Editing a nanobody against the ribosomal silencing factor RsfS

The target was RsfS from Gammaproteobacteria, a protein that keeps the large ribosomal subunit from joining the small one. The binder was a nanobody of 118 residues.

Target sequence: MLREELKDFLADKADDMKAENIQIINVEGKSNVTDFMIVCTGTSKRHVASIAEHASEEVKKMGMDPLAMDGEEQGEWVILDMGTSMLHVMQEEQRELYQLEKLWG

Starting nanobody: QVQLQESGGGLVQAGGSLRLSCAASGSSISDYANGWYRQAPGKEREFVAAIKIDGGPNYADSVKGRFTISRDNAKNTVYLQMNSLKPEDTAVYYCAVATLDGRLDFYWGQGTQVTVSS

The two are predicted to dock like this:
């Protein structure tokens, strides 16, 4: 899967799980870690974890290997790292505090 | 491991100005997005201002036009110039740096108290 398709795939998989306020932030040239951030909101710890797990399972079905998934036990802010794209699933409190769109957008 | 130290807080009358500094060590601030956050008593920590890696600033609506974020990469220091201060700006101010290296690397300073009296 091309990196341009991967960012849209991750957003689509978050939407499958009813993630709220899905935003794609292009960070090419702004970060040497990734090219795209997909930021979305879950309504509970379980919902946040479920969104990230679904996205992880779906990329594996497409023959890709996630580099890491962090924060799944806490469920407040889960990051699925795919290398060229990162999915950030956050509860509303964390979404409002960190303002990733203002730091990176 | 980056370490952050805020300074420049204090007591100031409403309408006054303060300049906060955040000195970084252990890593160059140019490798991070840099931000200022604040926490008033009994409230949650909130975003104040950010300066992106490309140098562009963003502000919370409540501080736009009054606060200015800047950085000096040679001194490895981020600044927050706060003008036209109001009692509602009273808070502990924290600087932060963030990277997206496959894990959340959000580093906080210890905070500096700003108190604005009427």
């Amino acid at each position: 899967m091309l990196r341009e398709e991967l960012k849209d795939f991750l957003a689509d998989k978050a939407d499958d799980m009813k993630a709220e306020n899905i935003q794609i932030i292009n960070v090419e040239g702004k970060s040497n870690v990734t090219d795209f951030m997909i930021v979305c909101t879950g309504t509970s710890k379980r919902h946040v974890a479920s969104i990230a797990e679904h996205a992880s399972e779906e990329v594996k079905k497409m023959g890709m290997d996630p580099l890491a998934m962090d924060g799944e036990e806490q469920g407040e802010w889960v990051i699925l790292d795919m290398g060229t794209s990162m999915l950030h699933v956050m509860q509303e409190e964390q979404r409002e505090l960190y303002q990733l769109e203002k730091l990176w957008g | 491991q980056v370490q952050l130290q805020e300074s420049g807080g204090g007591l100031v009358q409403a309408g006054g100005s303060l300049r906060l500094s955040c000195a970084a060590s252990g890593s160059s601030i140019s490798d991070y997005a840099n931000g200022w956050y604040r926490q008033a008593p009994g409230k949650e920590r909130e975003f104040v201002a950010a300066i992106k890696i490309d140098g562009g600033p963003n502000y919370a609506d409540s501080v736009k036009g009054r606060f200015t974020i800047s950085r000096d990469n040679a001194k490895n220091t981020v600044y927050l110039q706060m003008n036209s201060l109001k009692p509602e700006d009273t808070a502990v101010y924290y600087c932060a740096v963030a990277t997206l290296d496959g894990r959340l690397d959000f580093y906080w300073g210890q905070g500096t108290q700003v108190t604005v009296s009427s």

The site centred on the target's largely helical C-terminal stretch, from E93 to G105, together with nearby strand residues such as M37 and W77 and the loop residues K30 and V33. All three of the nanobody's binding loops (CDR1, CDR2 and CDR3) touched this surface at the start, as did its framework residues Y37, R45, F47 and W108. Residues are numbered sequentially along each chain, not by an antibody scheme.

Nothing here was measured: the structures were computed, and each effect on binding reflects how a prediction model judged the interface. Every variant was built on the best design so far, the running best, and compared with it.

1. The edits S28N, A33P, N58Q and D105R, made together, appeared beneficial to predicted binding. In CDR1, proline rested against the target's L103 and W104 as alanine had, offering a little more nonpolar surface and a stiffer backbone. In CDR2, Q58 still lay against the target's K102 but lacked the hydrogen bond that N58 had made to its backbone. Positions 28 in CDR1 and 105 in CDR3 had no steady contact with the target before or after, and the binder's L100 lost touch with the target's M37. The contacts did not explain the gain, and no single edit could be credited. All four were carried forward.

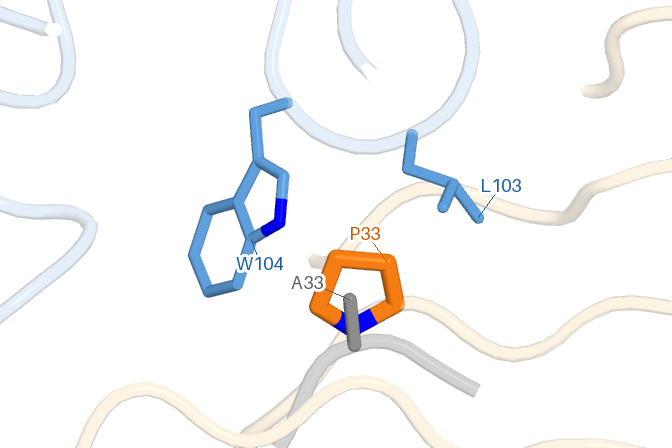
The A33P edit beside the target's L103 and W104, with the old side chain in gray, the new one in orange and target residues in blue. Only one of the repeated predictions is pictured each time, with dashes for its possible hydrogen bonds; some don't hold up in repeat predictions, and the text doesn't count them.

2. The D101Q variant was predicted to bind the target about as well as the running best. The aspartate, in CDR3, had only grazed the target's V33, and glutamine did the same. Trading a negative charge for a longer, neutral side chain apparently offered little to that nonpolar neighbour. D101 stayed.

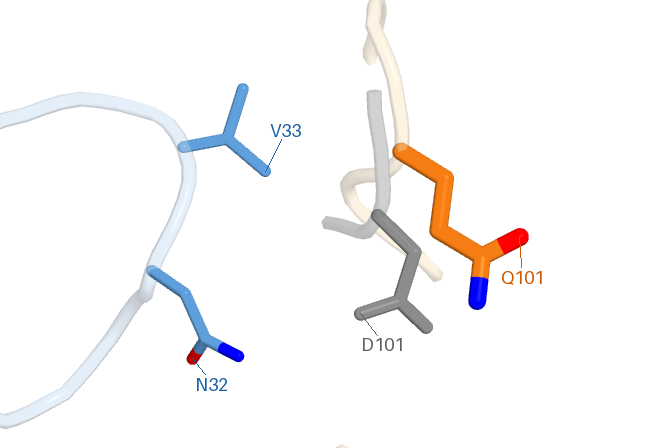
The D101Q edit with the target's N32 and V33.

3. As for Y59E, the binder ended up with much the same modelled binding as before. Y59, in CDR2, had brushed the target's K102, while glutamate made no steady contact at all. An acid near a lysine can form a salt bridge, but this one did not, probably because the position lay too far toward the edge of the interface. The edit was not kept.

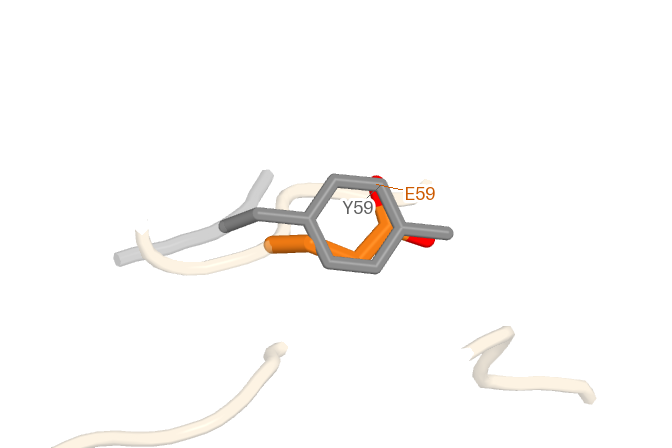
The Y59E edit, with no target residue close enough to be drawn.

4. F106I left the nanobody a weaker binder in the prediction. F106, in CDR3, had nestled among the target's W77, Y98, L100 and L103, a cluster of aromatic and aliphatic side chains. With isoleucine, the binder could not be placed reliably on the target, so there were no new contacts to read. Isoleucine is hydrophobic too, but it is smaller and branches close to the backbone, which suggested that the cluster needed the reach and flat face of the ring. F106 was retained.

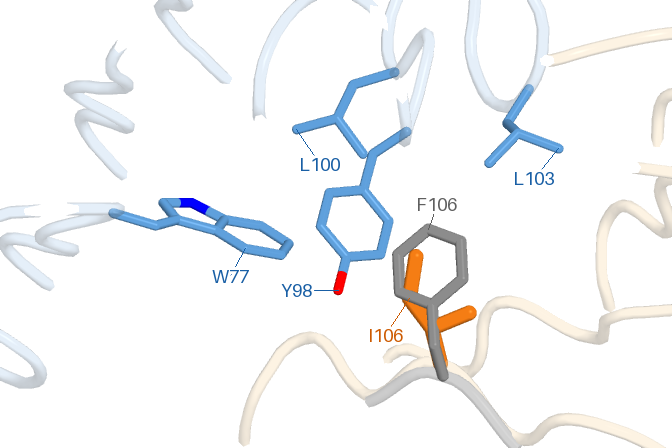
The F106I edit among the target's W77, Y98, L100 and L103.

5. For P33Y, predicted affinity was far lower than that of the running best. Proline had sat against the target's L103 and W104, and the tyrosine variant yielded no trustworthy binding arrangement. Both alanine and proline had fitted at this CDR1 position, so the likely problem was size: a large ring there could have held the two surfaces apart. The running best kept P33.

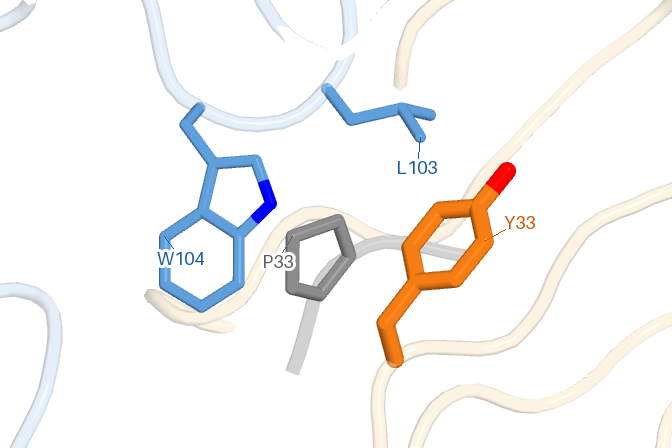
The P33Y edit next to the target's L103 and W104.

6. In terms of computed binding, the F106T variant was severely impaired. No dependable complex emerged once the ring lying against the target's W77, Y98, L100 and L103 was removed. Threonine branches as isoleucine does, but it is smaller still and carries a hydroxyl that is costly to bury without a partner. The steeper drop fitted the idea that this pocket wanted both bulk and nonpolar character. The edit was discarded.

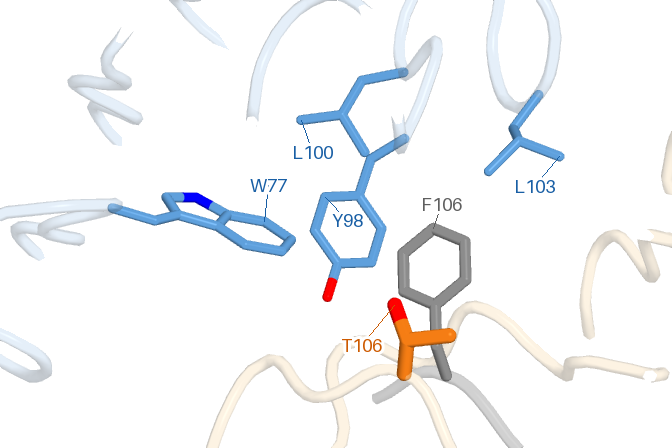
The F106T edit with the target's W77, Y98, L100 and L103.

7. I53L appeared detrimental to predicted binding. I53, in CDR2, had leaned on the target's K30 and W104, whereas the position of the leucine variant on the target was uncertain. The two residues have the same atoms and differ only in where they branch, so shape was the probable cause, either in the fit against the target or in the conformation of the loop. I53 remained.

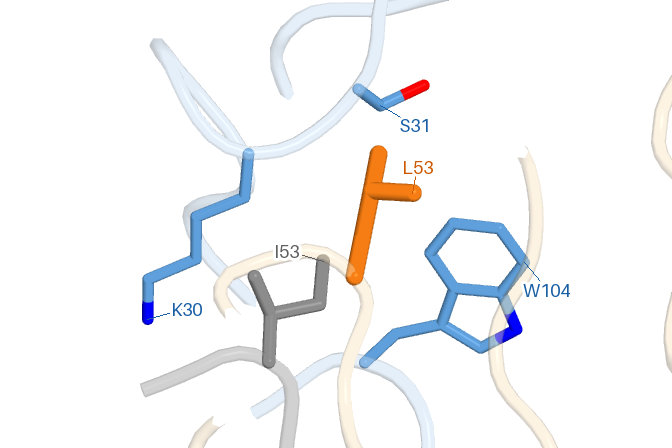
The I53L edit near the target's K30, S31 and W104.

8. Against this target, the K52R variant was computed to be a better binder than the running best. The lysine, in CDR2, had hydrogen-bonded to the backbone of the target's terminal G105. Arginine kept that bond, packed against G105 and also bonded to the backbone of the target's E101 and K102. The end of a helix exposes carbonyl oxygens that lack partners, and arginine's broad guanidinium group can donate hydrogen bonds to several at once, which plausibly explained the gain. R52 joined the running best.

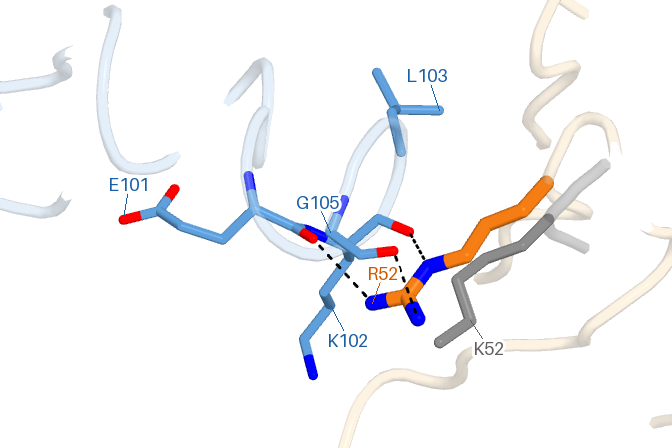
The K52R edit with the target's E101, K102, L103 and G105.

9. With Q58R, the binder ended up binding worse in the model. Arginine lay against the target's K102 just as glutamine had, so the difference was probably electrostatic. The edit put a positive charge beside a lysine, and also near the binder's own R52. The same residue type that had suited the target's backbone oxygens was a poor match for this side chain. The edit was dropped.

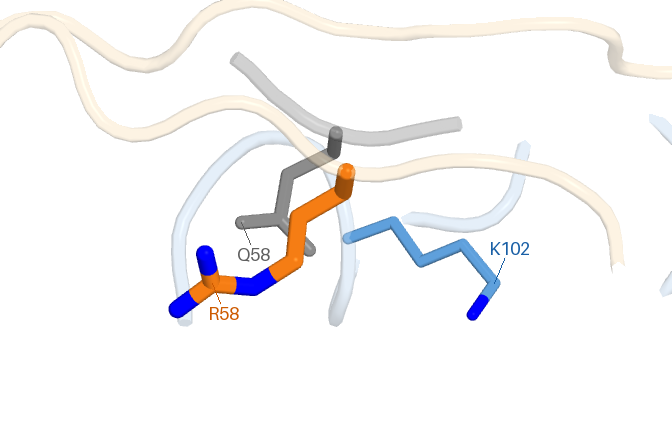
The Q58R edit beside the target's K102.

10. R52I left the nanobody a much weaker binder by prediction. Arginine had engaged the backbone of the target's E101, K102 and G105, and without it the model found no convincing placement. Isoleucine is short and its side chain cannot form hydrogen bonds. Since lysine had been workable and arginine preferred, the position seemed to call for a long, positively charged donor. R52 was kept.

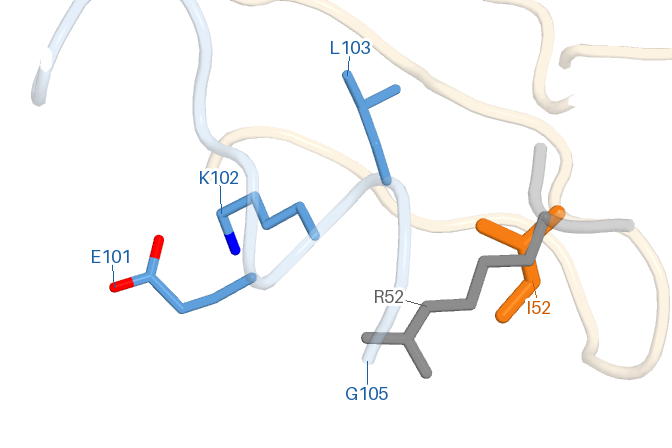
The R52I edit with the target's E101, K102, L103 and G105.

11. For the combination of R52V, L100I, G102L and F106E, expected affinity fell far below that of the running best. No reliable complex was obtained. Valine removed the donor that had reached the target's terminal backbone, and glutamate put a charge where F106 had met the hydrophobic cluster. Also in CDR3, the binder's L100 had packed against the target's V33, M86 and W104, while its G102 had lightly touched V33, D81 and M86, where leucine might have been crowded. The earlier losses at 52 and 106 made those edits natural suspects, but the blame could not be divided. None of the four was adopted.

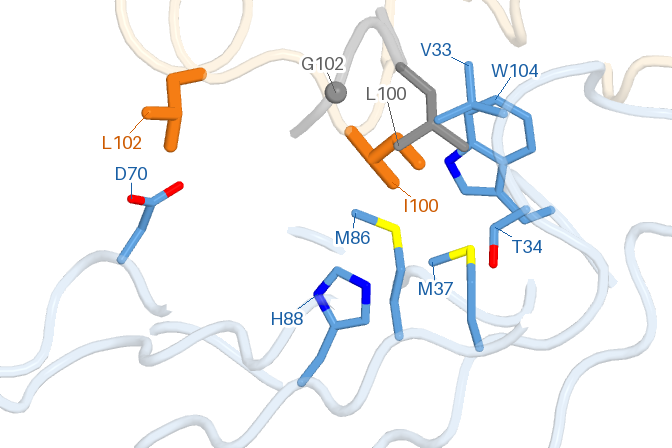
The L100I and G102L edits, with the variant laid onto the earlier design's pose, near the target's V33, T34, M37, D70, M86, H88 and W104.

12. The variant carrying N28T, D31K, P33A and Q58D was impaired in its modelled binding. Positions 28 and 31, in CDR1, made no steady contact in either form. Alanine at 33 still met the target's L103 and W104, and D58 added a salt bridge to its packing against the target's K102. Elsewhere, R52 came to rest on the target's K102 and L103 but lost its bond to the E101 backbone, I53 left the target's W104, and the binder's L100 left M86. With gains and losses mixed, the result spoke only to the set as a whole. The running best was unchanged.

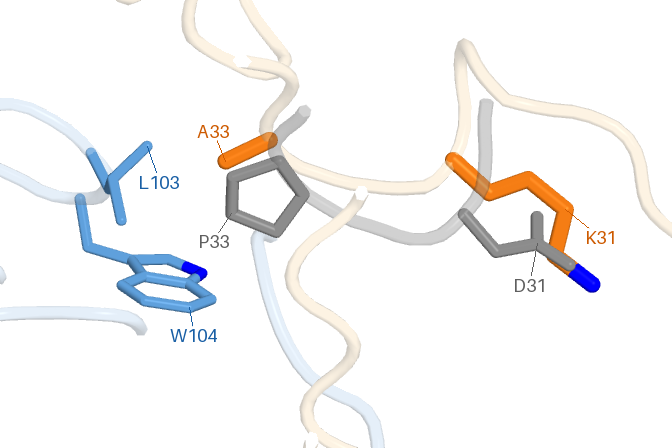
The P33A and D31K edits, with the target's L103 and W104.

13. L100M appeared inconsequential for predicted binding. The binder's leucine had touched the target's V33, M86 and W104. Methionine kept V33 and W104 and exchanged M86 for M37. This nonpolar patch seemed able to accept a flexible side chain of similar size, with one contact standing in for another. With nothing gained, leucine stayed.

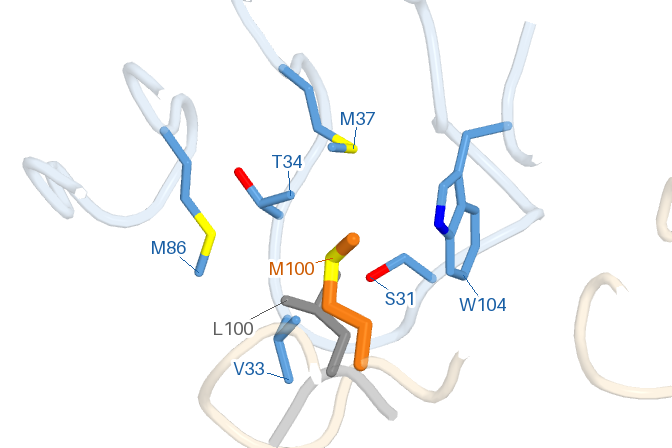
The L100M edit among the target's S31, V33, T34, M37, M86 and W104.

14. The A98L variant was predicted to be a worse binder of the target than the running best. A98, in CDR3, had only skimmed the target's L103 and W104, and leucine packed properly against L103. The rest of the loop changed its contacts, however. The binder's L104 gained the target's I79 but lost the target's L100 and W104, and the binder's L100 lost V33. The added bulk may have pushed CDR3 out of place, costing more than the local contact was worth. A98 was retained.

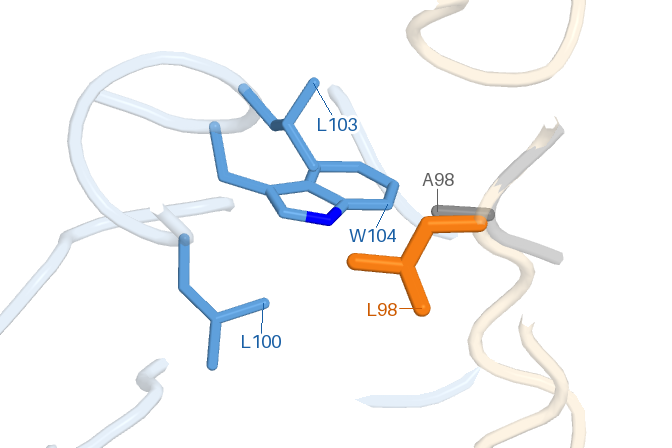
The A98L edit beside the target's L100, L103 and W104.

15. As for D101T, the binder ended up with better computed binding. Where aspartate had grazed the target's V33, threonine packed against it. Glutamine had made no difference here, so losing the charge was probably not enough, and threonine's compact shape and methyl group may have suited the valine. Other contacts shifted too: the binder's L100 moved from the target's V33 and M86 to M37 and W77, Y37 gained packing against the target's Y98, and I53 lost K30. Some of the benefit could have come from this resettling. T101 was carried forward.

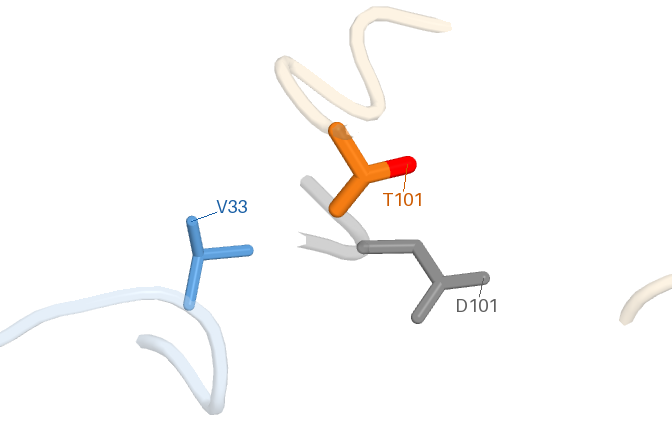
The D101T edit next to the target's V33.

16. Q58D, on its own, left the nanobody a stronger binder in the model. Aspartate kept glutamine's packing against the target's K102 and added a salt bridge to it. R52 gained contact with the target's L103 while losing its bond to the E101 backbone, and Y37 lost its packing against Y98. Together with the loss seen for arginine at 58, this pointed to charge complementarity as the reason. It also suggested that the decline in variant 12 had come from the accompanying edits, although the background now differed by T101. D58 entered the running best.

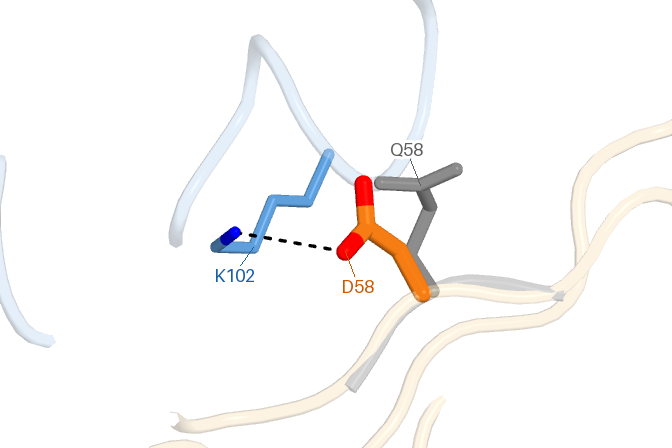
The Q58D edit beside the target's K102.

17. With P33N, A98R, R105K and F106L together, predicted affinity was far below that of the running best. The variant could not be positioned with confidence. Polar asparagine and bulky, charged arginine replaced small residues facing the target's L103 and W104, and leucine removed the ring from the cluster of W77, Y98, L100 and L103. The binder's R105, at first without steady contacts, had by now formed a salt bridge with the target's D70, hydrogen-bonded to the backbone of D70 and W77, and packed against W77 and I79. Lysine kept the charge but might not have reproduced that network. Any of the four edits could have contributed, and none was kept.

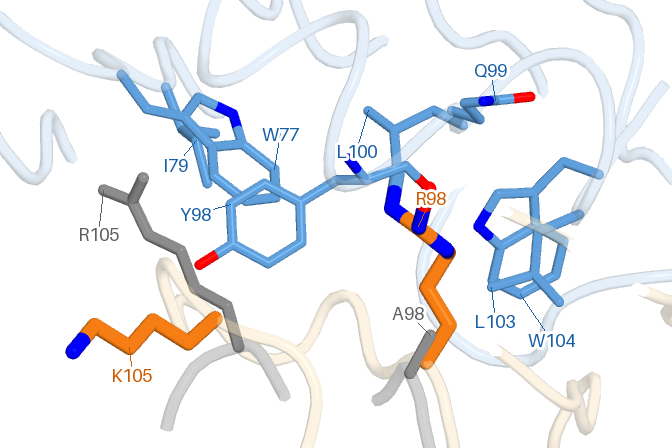
The A98R and R105K edits with the target's W77, I79, Y98, Q99, L100, L103 and W104.

The best design overall was variant 16, which differed from the start by S28N, A33P, K52R, N58D, D101T and D105R. It was predicted to bind far better than the starting nanobody, and its interface was modelled with confidence.

Final nanobody: QVQLQESGGGLVQAGGSLRLSCAASGSNISDYPNGWYRQAPGKEREFVAAIRIDGGPDYADSVKGRFTISRDNAKNTVYLQMNSLKPEDTAVYYCAVATLTGRLRFYWGQGTQVTVSS

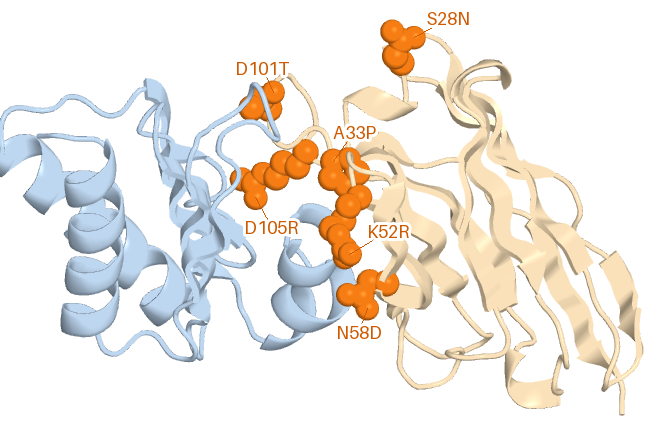
The whole final complex, with the target in pale blue, the binder in pale orange and the side chains that differ from the start as orange spheres.

For this target, the predictions favored a closely fitted hydrophobic core. The binder's F106 supplied an aromatic ring to the target's W77, Y98, L100 and L103. Around the target's L103 and W104, the preferred residues were small ones at binder positions 33 and 98 (proline and alanine), with isoleucine at 53. Leucine and methionine served equally at binder position 100. Threonine was preferred at 101, although its contact with the target's V33 did not persist in the final model. The framework's Y37, R45, F47 and W108 covered the target's L97, Y98, Q99 and K102, but were never varied.

Around that core, the predictions favored specific polar partners: arginine at binder position 52 for the target's C-terminal backbone, and aspartate at 58 for the target's K102. The binder's R105 paired with the target's D70, though its contribution was never isolated. They disfavored smaller or polar replacements for F106, added bulk at 33 or 98, leucine at 53, a nonpolar residue at 52 and a positive charge at 58.